Reshaping a nanobody against a plant BAH domain

The surface this nanobody covers is built from strands, loops and a little helix, with aromatic side chains lying among acidic and polar ones. It belongs to a BAH domain-containing protein from flowering plants (Mesangiospermae).

The target, possibly one domain of that protein: MAKTKPGRKDLDSYTIKGTNKVVRPGDCVLMRPSDTDKPPYVALVEKIEADHRNSVKVRVRWYYRPEESIGGRRQFHGAKELFLSDHYDVQSAHTIEGKCTVHSFKNYSKLENVGAEDYFCRFEYKASTGGFTPDRVAVYCKCEMPYNPDDLMVQCEGCKDW

The starting nanobody: QLQLQESGPGLVKPSETLSLTCTVSGGSISIMAYLWGWIRQPPGKGLEWIGHIYPPGSASYNPSLENRVTISVDTSKNQFSLKLSSVTAADTAVYYCARGILTVDDDSDYDFDYRGQGTLVTVSS

The two are predicted to dock like this:
């Protein structure tokens, strides 16, 4: 059960240290991992708070990379695919390295150029059980192959309708 | 099946650093819903939580040990480690590595659901 503590203050925004980039609730961010050889974690910022010591914290909802889920990365998962988890957390705003965009699968598929800070999400993920919503890949081509948006395929009629 | 295996020296001299590694097999340390920790049992006593690491975040330590303990993770080797500095005879114990699971309602209320067989570390001259 979440409790409001005296001395916490909601903030409208946070400026990423060493940059002029501003983070607001609703933005997606890249967060520094403790293992420096790993890619950054991706989170949805839900709330920004300061405590009495002016320490800035962010309340986040984690996105998981497929390899960070219990089921692991499958062949149909894109390189930039993320799952929106039910895993909430509080982190120091210091760990935010930058902003990113997590697109719907439909919008991601329409991008002319996929940048380093572009991702997509088509599944919600239950962190405690490993379950997905929807509970299976909802779209496949008549080739009976799961669709991976990173594959350059000879298009069949079913795949084009995506 | 998940298996946790402790490794490291079984004998450590006083004032030196105890160093242990836990190798995880049958599962991935990269799973974000899990946390990885160390517990110990001194001879004739109950279990004592040392600390844990949560890879998206930072480590949390038993306040009685926090000035001497470091827990770290090496995702490329699927391992995590314990370093406990300035040891004394009071640090003699069976050390276990363990996995905990994130609970939905309370980020401070988790139990380790797997642990290794344990390794005895004796602090002695």
């Amino acid at each position: 059960m979440a409790k409001t503590k005296p001395g916490r203050k909601d903030l409208d925004s946070y400026t990423i240290k060493g940059t002029n980039k501003v983070v607001r609730p609703g933005d997606c961010v890249l967060m520094r991992p403790s293992d420096t050889d790993k890619p950054p974690y991706v989170a949805l910022v839900e709330k920004i708070e300061a405590d009495h010591r002016n320490s800035v914290k962010v309340r986040v909802r984690w996105y998981y990379r497929p390899e960070e889920s219990i089921g692991g990365r499958r062949q149909f998962h894109g390189a930039k695919e993320l799952f929106l988890s039910d895993h909430y957390d509080v982190q120091s705003a210091h760990t935010i390295e930058g902003k990113c965009t997590v697109h719907s699968f439909k919008n991601y598929s329409k991008l002319e150029n996929v940048g380093a800070e572009d991702y997509f999400c088509r599944f919600e993920y239950k962190a405690s059980t490993g379950g997905f919503t929807p509970d299976r890949v909802a779209v496949y081509c008549k080739c009976e192959m799961p669709y991976n948006p990173d594959d350059l395929m000879v298009q069949c009629e079913g795949c084009k309708d995506w | 099946q998940l298996q946790l295996q402790e490794s490291g020296p079984g004998l450590v001299k006083p004032s030196e650093t105890l160093s242990l590694t836990c190798t995880v097999s049958g599962g991935s340390i990269s799973i974000m819903a899990y946390l990885w920790g160390w517990i110990r049992q001194p001879p004739g006593k109950g279990l004592e939580w040392i600390g844990h690491i949560y890879p998206p975040g930072s480590a949390s330590y038993n306040p009685s040990l926090e000035n001497r303990v470091t827990i770290s993770v090496d995702t490329s080797k699927n391992q995590f480690s314990l370093k406990l500095s300035s040891v004394t005879a009071a640090d003699t114990a069976v050390y276990y590595c363990a996995r905990g699971i994130l609970t939905v309602d309370d980020d401070s209320d988790y139990d380790f659901d797997y642990r290794g067989q344990g390794t005895l570390v004796t602090v002695s001259s």

Every structure and outcome here comes from computation, and no affinity is measured. Numbering runs sequentially along each chain and follows no antibody scheme. Each round makes replacements in the working design, the best binder so far.

Round 1. What happens with Y34K, which puts a lysine in the binder's CDR1? Prediction: computed binding goes down sharply. Y34 only grazes target I70, yet with lysine the binder cannot be placed reliably. So light a contact does not explain so large a loss.

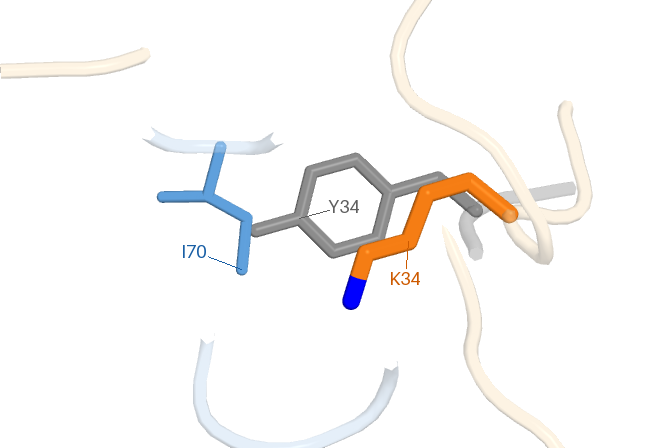
Y34K laid onto the earlier pose near target I70, with the old side chain gray, the new one orange and target residues blue. Only one of the repeated predictions is pictured each time, with dashes for its possible hydrogen bonds; the text follows the consensus of the predictions, so the two can differ.

Round 2. What about arginine there, Y34R? Prediction: it too is expected to hurt badly. Again a light touch on target I70 gives way to an uncertain pose. Perhaps the tyrosine ring supports the binder's own loops, or the site tolerates positive charge poorly.

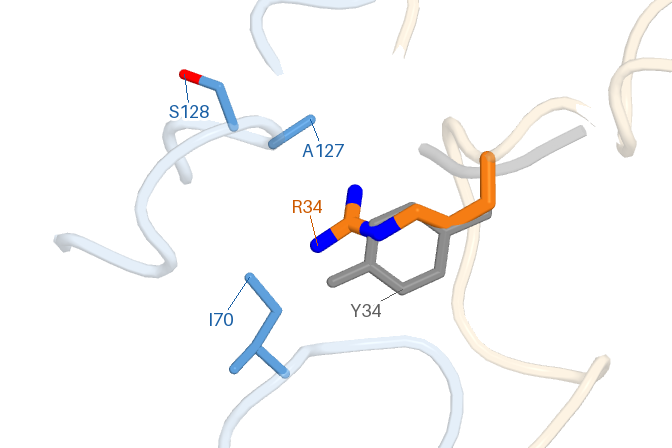
Y34R beside target I70, A127 and S128.

Round 3. How do P55L in CDR2 and V104A in CDR3 fare together? Prediction: computed binding holds about level, and the starting design stays. Binder position 55 trades a backbone hydrogen bond to target Y41 for glancing contacts with target S34, K38 and Y41. Position 104 merely moves its faint contact from target S128 to D86.

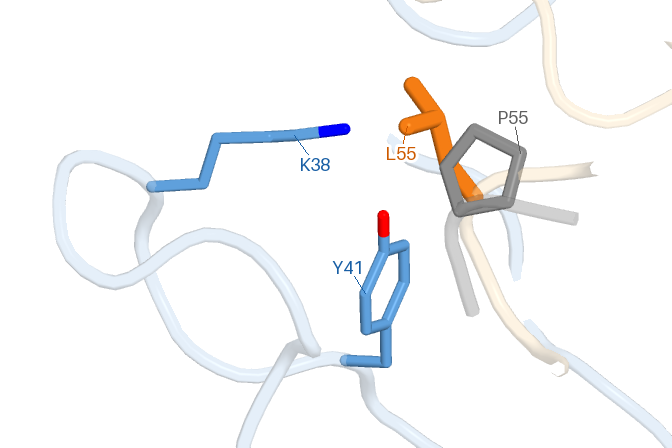
P55L beside target K38 and Y41.

Round 4. What does L102K do in CDR3? Prediction: computed binding goes up, and lysine joins the working design. Like leucine, it rests against target H87, but its amine adds a salt bridge to target D89. That plausibly outweighs binder Y54 losing its hydrogen bond to the same aspartate.

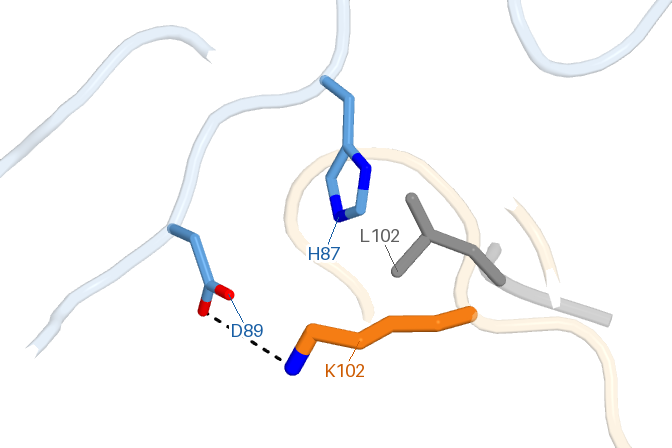
L102K with target H87 and D89.

Round 5. Suppose S30D and M32N in CDR1 come with Y54N in CDR2? Prediction: the set is expected to hurt greatly, and no dependable pose emerges. Before, binder S30 skims the target, Y54 hydrogen-bonds to target H87, and M32 nestles among target Y41, W62, Y64 and E68. A short polar asparagine probably suits that aromatic pocket poorly, but the three replacements cannot be separated.

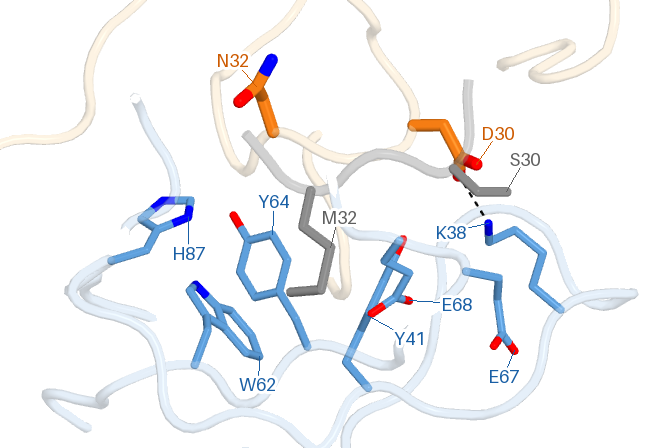
M32N and S30D with target K38, Y41, W62, Y64, E67, E68 and H87.

Round 6. And S30H, M32W and Y54S at the same positions? Prediction: computed binding goes far down. With the placement again uncertain, no new contacts can be read. Rigid, bulky tryptophan may not fit where flexible methionine does, though either companion could be responsible.

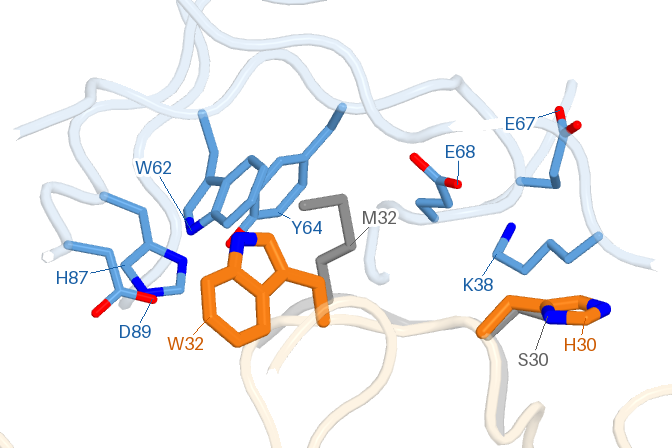
M32W and S30H laid onto the earlier pose, near target residues including K38, W62, Y64 and E68.

Round 7. What follows from P55A alone in CDR2? Prediction: it is expected to hurt. The backbone at position 55 switches its hydrogen bonding from target S34 to Y41, and binder framework residue T75 loses its bonds to target D35. Letting go of that target loop may be the cost.

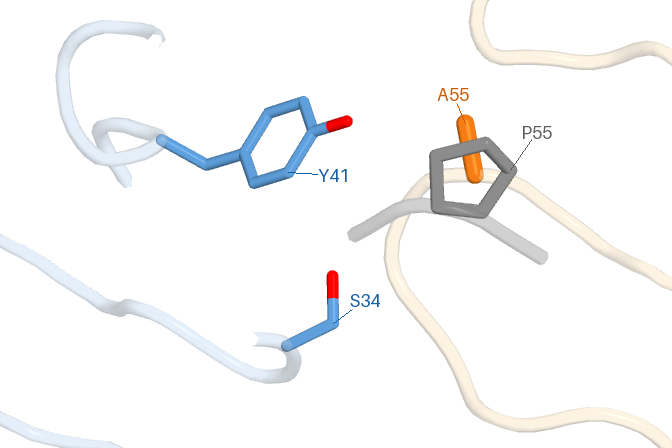
P55A with target S34 and Y41.

Round 8. What if A33S in CDR1 accompanies V104G and D105S in CDR3? Prediction: computed binding goes up, and all three are carried forward. Binder S33 sits against target Y64 and A127, which alanine only brushes. G104 makes little contact, while S105 meets target Y88, where aspartate has no steady partner. Binder Y110 also gains a hydrogen bond to target H87. This round alone cannot divide the credit.

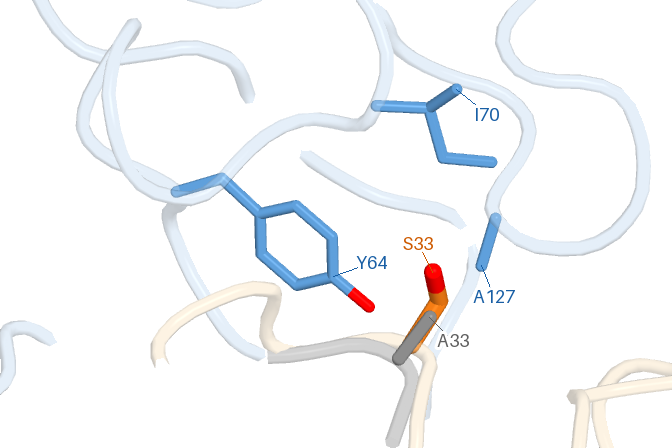
A33S with target Y64, I70 and A127.

Round 9. Does S60K in CDR2 change anything? Prediction: computed binding goes down. Neither side chain keeps contact with the target. Binder K102 leaves target A127 and binder Y110 loses its bond to target H87, so the effect appears indirect.

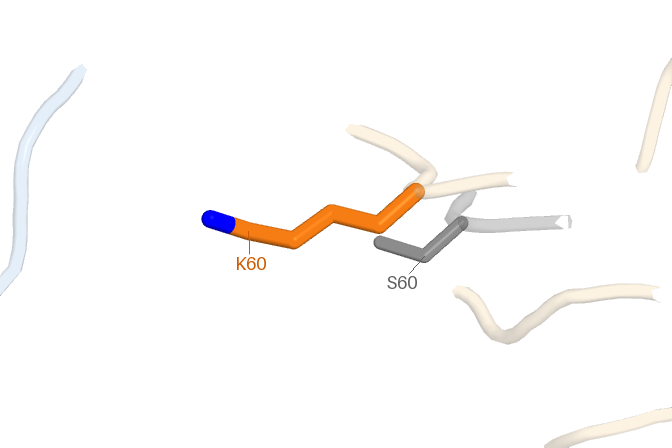
S60K, with no target residue near enough to draw.

Round 10. How does Y110D in CDR3 turn out? Prediction: this replacement is expected to hurt. Tyrosine hydrogen-bonds to target H87, whereas aspartate finds no lasting contact, perhaps because it is too short. The backbone of binder M32 also loses a bond to target Y64.

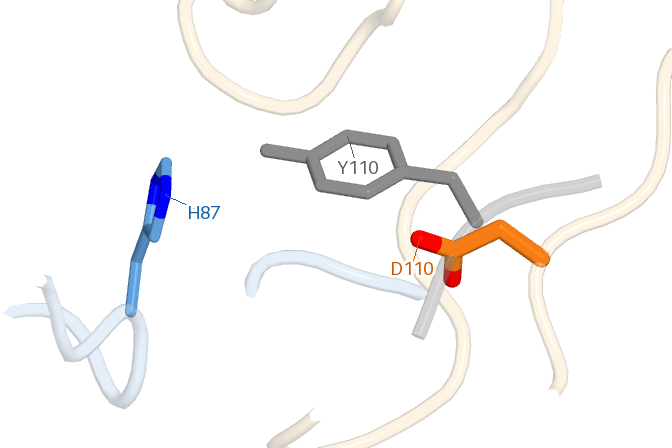
Y110D with target H87.

Round 11. What comes of T103D, S105E and D109Y, all in CDR3? Prediction: computed binding goes down steeply. None of the new residues holds onto the target, and binder position 105 gives up its contact with target Y88. Extra negative charge may be unwelcome near target D86 and D89, although no single replacement can be blamed.

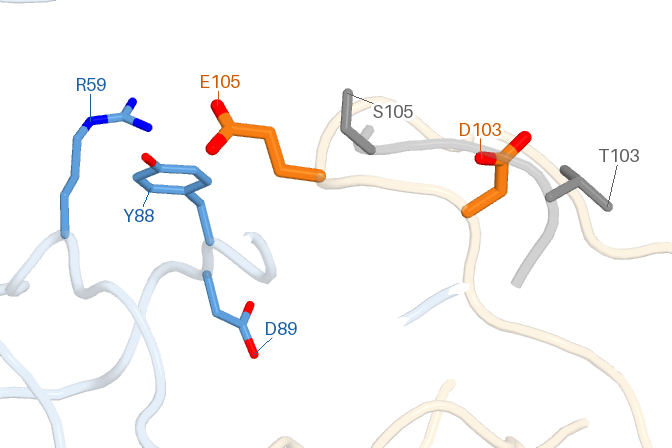
S105E and T103D near target R59, Y88 and D89, with the old binder laid onto the new pose.

Round 12. What if G104V restores the original valine in CDR3? Prediction: it is expected to hurt severely. Glycine lightly touches target S128, and valine does no more with target D86 and Y88. The pose shifts, however, and binder K102 comes off target H87. Glycine probably permits a loop shape that branched valine resists in this design.

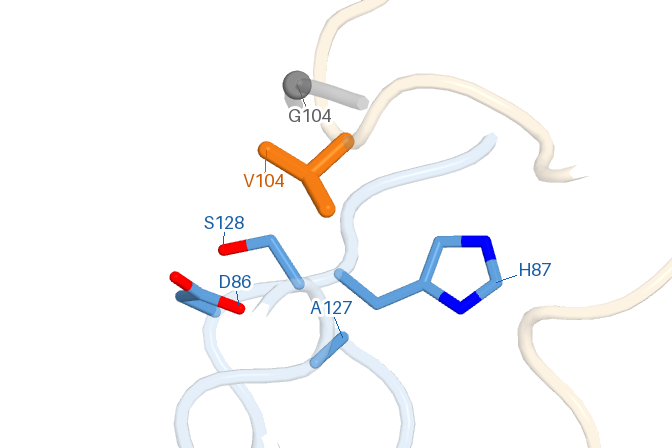
G104V near target D86, H87, A127 and S128, with the old binder laid onto the new pose.

Round 13. And if S105D restores the neighboring aspartate? Prediction: computed binding again goes far down. Serine lies against target Y88, while aspartate just skims target R59, and binder K102 loses its packing. Together with round 11, this suggests that an acid at position 105 is a poor match for this acidic stretch of the target.

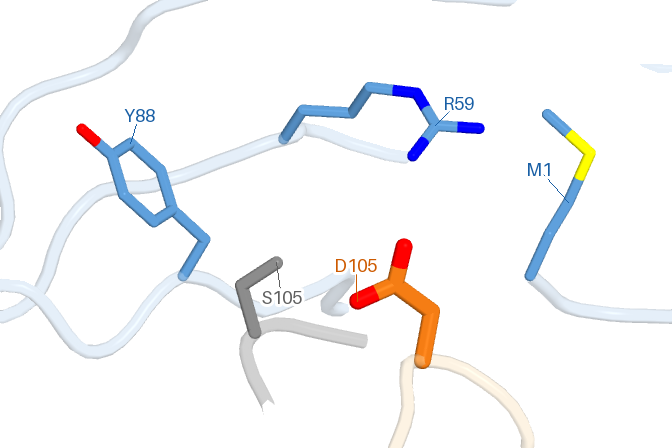
S105D near target M1, R59 and Y88, with the old binder laid onto the new pose.

Round 14. How does P55A behave in the present working design? Prediction: computed binding goes down. Where proline brushes target P33 and Y41, alanine makes a backbone hydrogen bond to Y41. Next door, though, binder Y54 loses its bond to target H87, which may outweigh the gain.

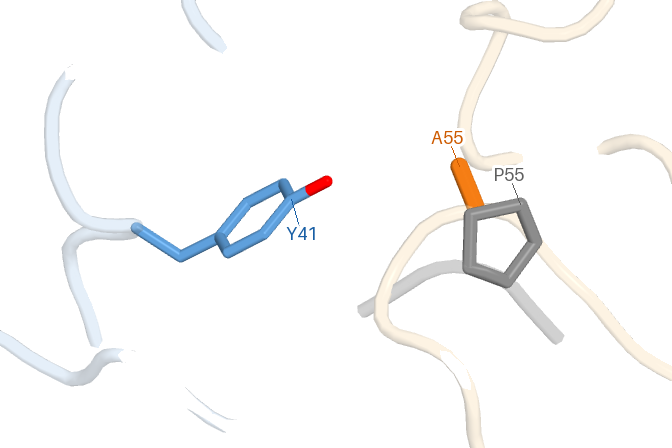
P55A beside target Y41.

Round 15. What happens when Y54N and P55A are paired in CDR2? Prediction: the pair is expected to help, and both enter the working design. Binder N54 exchanges tyrosine's contacts with target W62 and H87 for a hydrogen bond to target D89, while the A55 backbone bonds to target Y41. Binder S58 now bonds to target D89 and the V90 backbone. Since P55A alone hurts, asparagine makes the difference, at least beside alanine, perhaps because its smaller size lets CDR2 settle against the target strand.

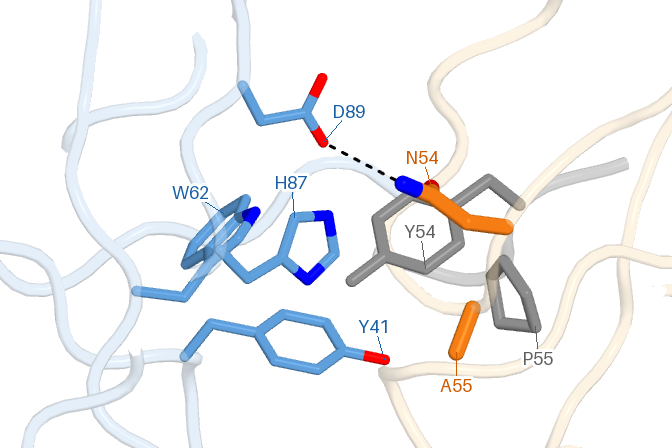
Y54N and P55A with target Y41, W62, H87 and D89.

Round 16. What does K102L, a return to leucine in CDR3, do now? Prediction: computed binding goes up, and leucine is kept. By this stage lysine has no salt bridge and only grazes target S128, whereas leucine presses against target H87. Binder S105 gains a backbone bond with target Y88, and binder D107 a hydrogen bond to target H87. Lysine's earlier advantage seems to depend on reaching target D89, which CDR2 now engages.

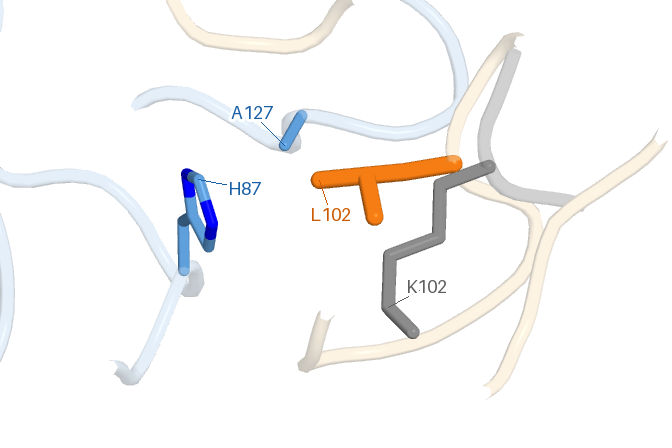
K102L with target H87 and A127.

Round 17. What is the effect of S58R in CDR2? Prediction: it is expected to hurt a great deal. Serine hydrogen-bonds to target D89, Q91 and the V90 backbone. Arginine instead forms a salt bridge with D89 and leans on V90, while binder S33 loses its packing against target Y64. The charge pair apparently cannot make up for a compact network of hydrogen bonds.

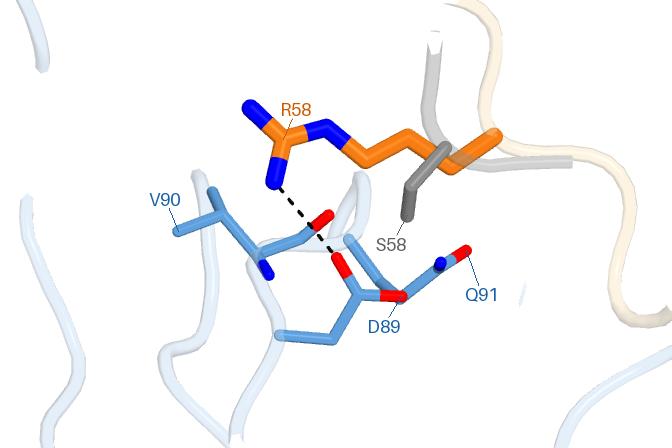
S58R with target D89, V90 and Q91.

Round 18. What about two lysines, N54K in CDR2 and S105K in CDR3? Prediction: computed binding goes down heavily. Binder K54 replaces a hydrogen bond to target D89 with a salt bridge, but binder S58 loses its own bond there. K105 keeps the backbone bond with target Y88 but no longer packs against it. Either long side chain may crowd a site suited to a small one.

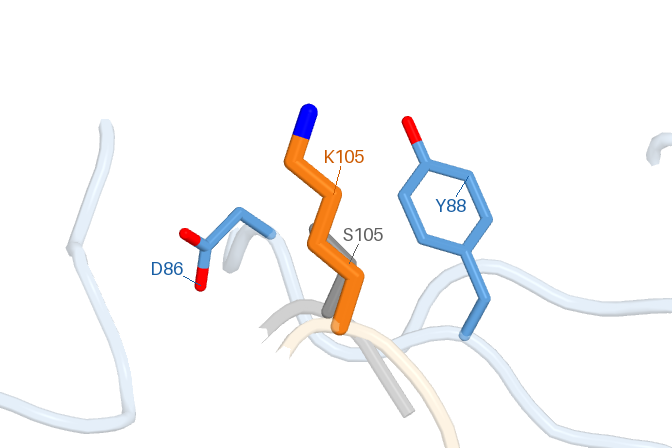
S105K with target D86 and Y88.

The best design overall comes from round 16. It carries A33S, Y54N, P55A, V104G and D105S, and its computed binding is far above that of the start, with a confidently predicted interface.

Its sequence: QLQLQESGPGLVKPSETLSLTCTVSGGSISIMSYLWGWIRQPPGKGLEWIGHINAPGSASYNPSLENRVTISVDTSKNQFSLKLSSVTAADTAVYYCARGILTGSDDSDYDFDYRGQGTLVTVSS

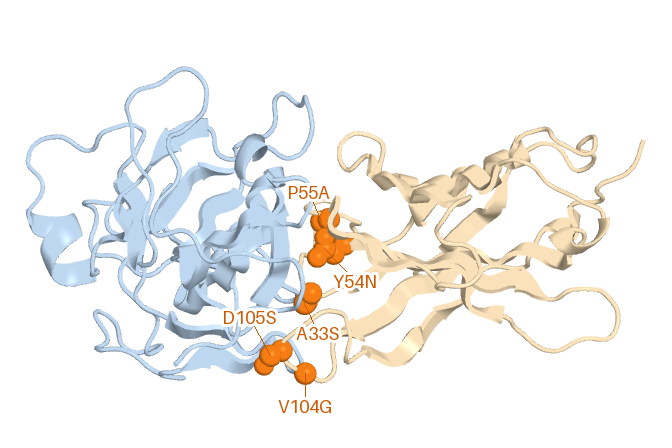
The final complex, with the target pale blue, the binder pale orange and side chains that differ from the start as orange spheres.

So what does this target want from a binder? In CDR1, the predictions favor keeping a flexible, nonpolar M32 among target Y41, W62 and Y64, with its backbone bonded to target E68, although that methionine is never replaced alone. Around it, binder I31 and aromatic Y34 cover target I70, and small S33 fits against target Y64 and A127.

In CDR2 they favor short polar side chains, N54 and S58, hydrogen-bonding to target D89. Binder A55 is favored only alongside N54, and P56 rests on target Y41 and W62. In CDR3, that arrangement goes best with nonpolar L102 against target H87, glycine at 104, and small, neutral S105 against target Y88.

The predictions argue against lysine or arginine at binder position 34, acids at 105 or 110, lysine at 60, and long basic side chains in the CDR2 network. A salt bridge to target D89 is expected to help in one setting, but where it displaces the hydrogen bonding of binder S58, computed binding goes far down.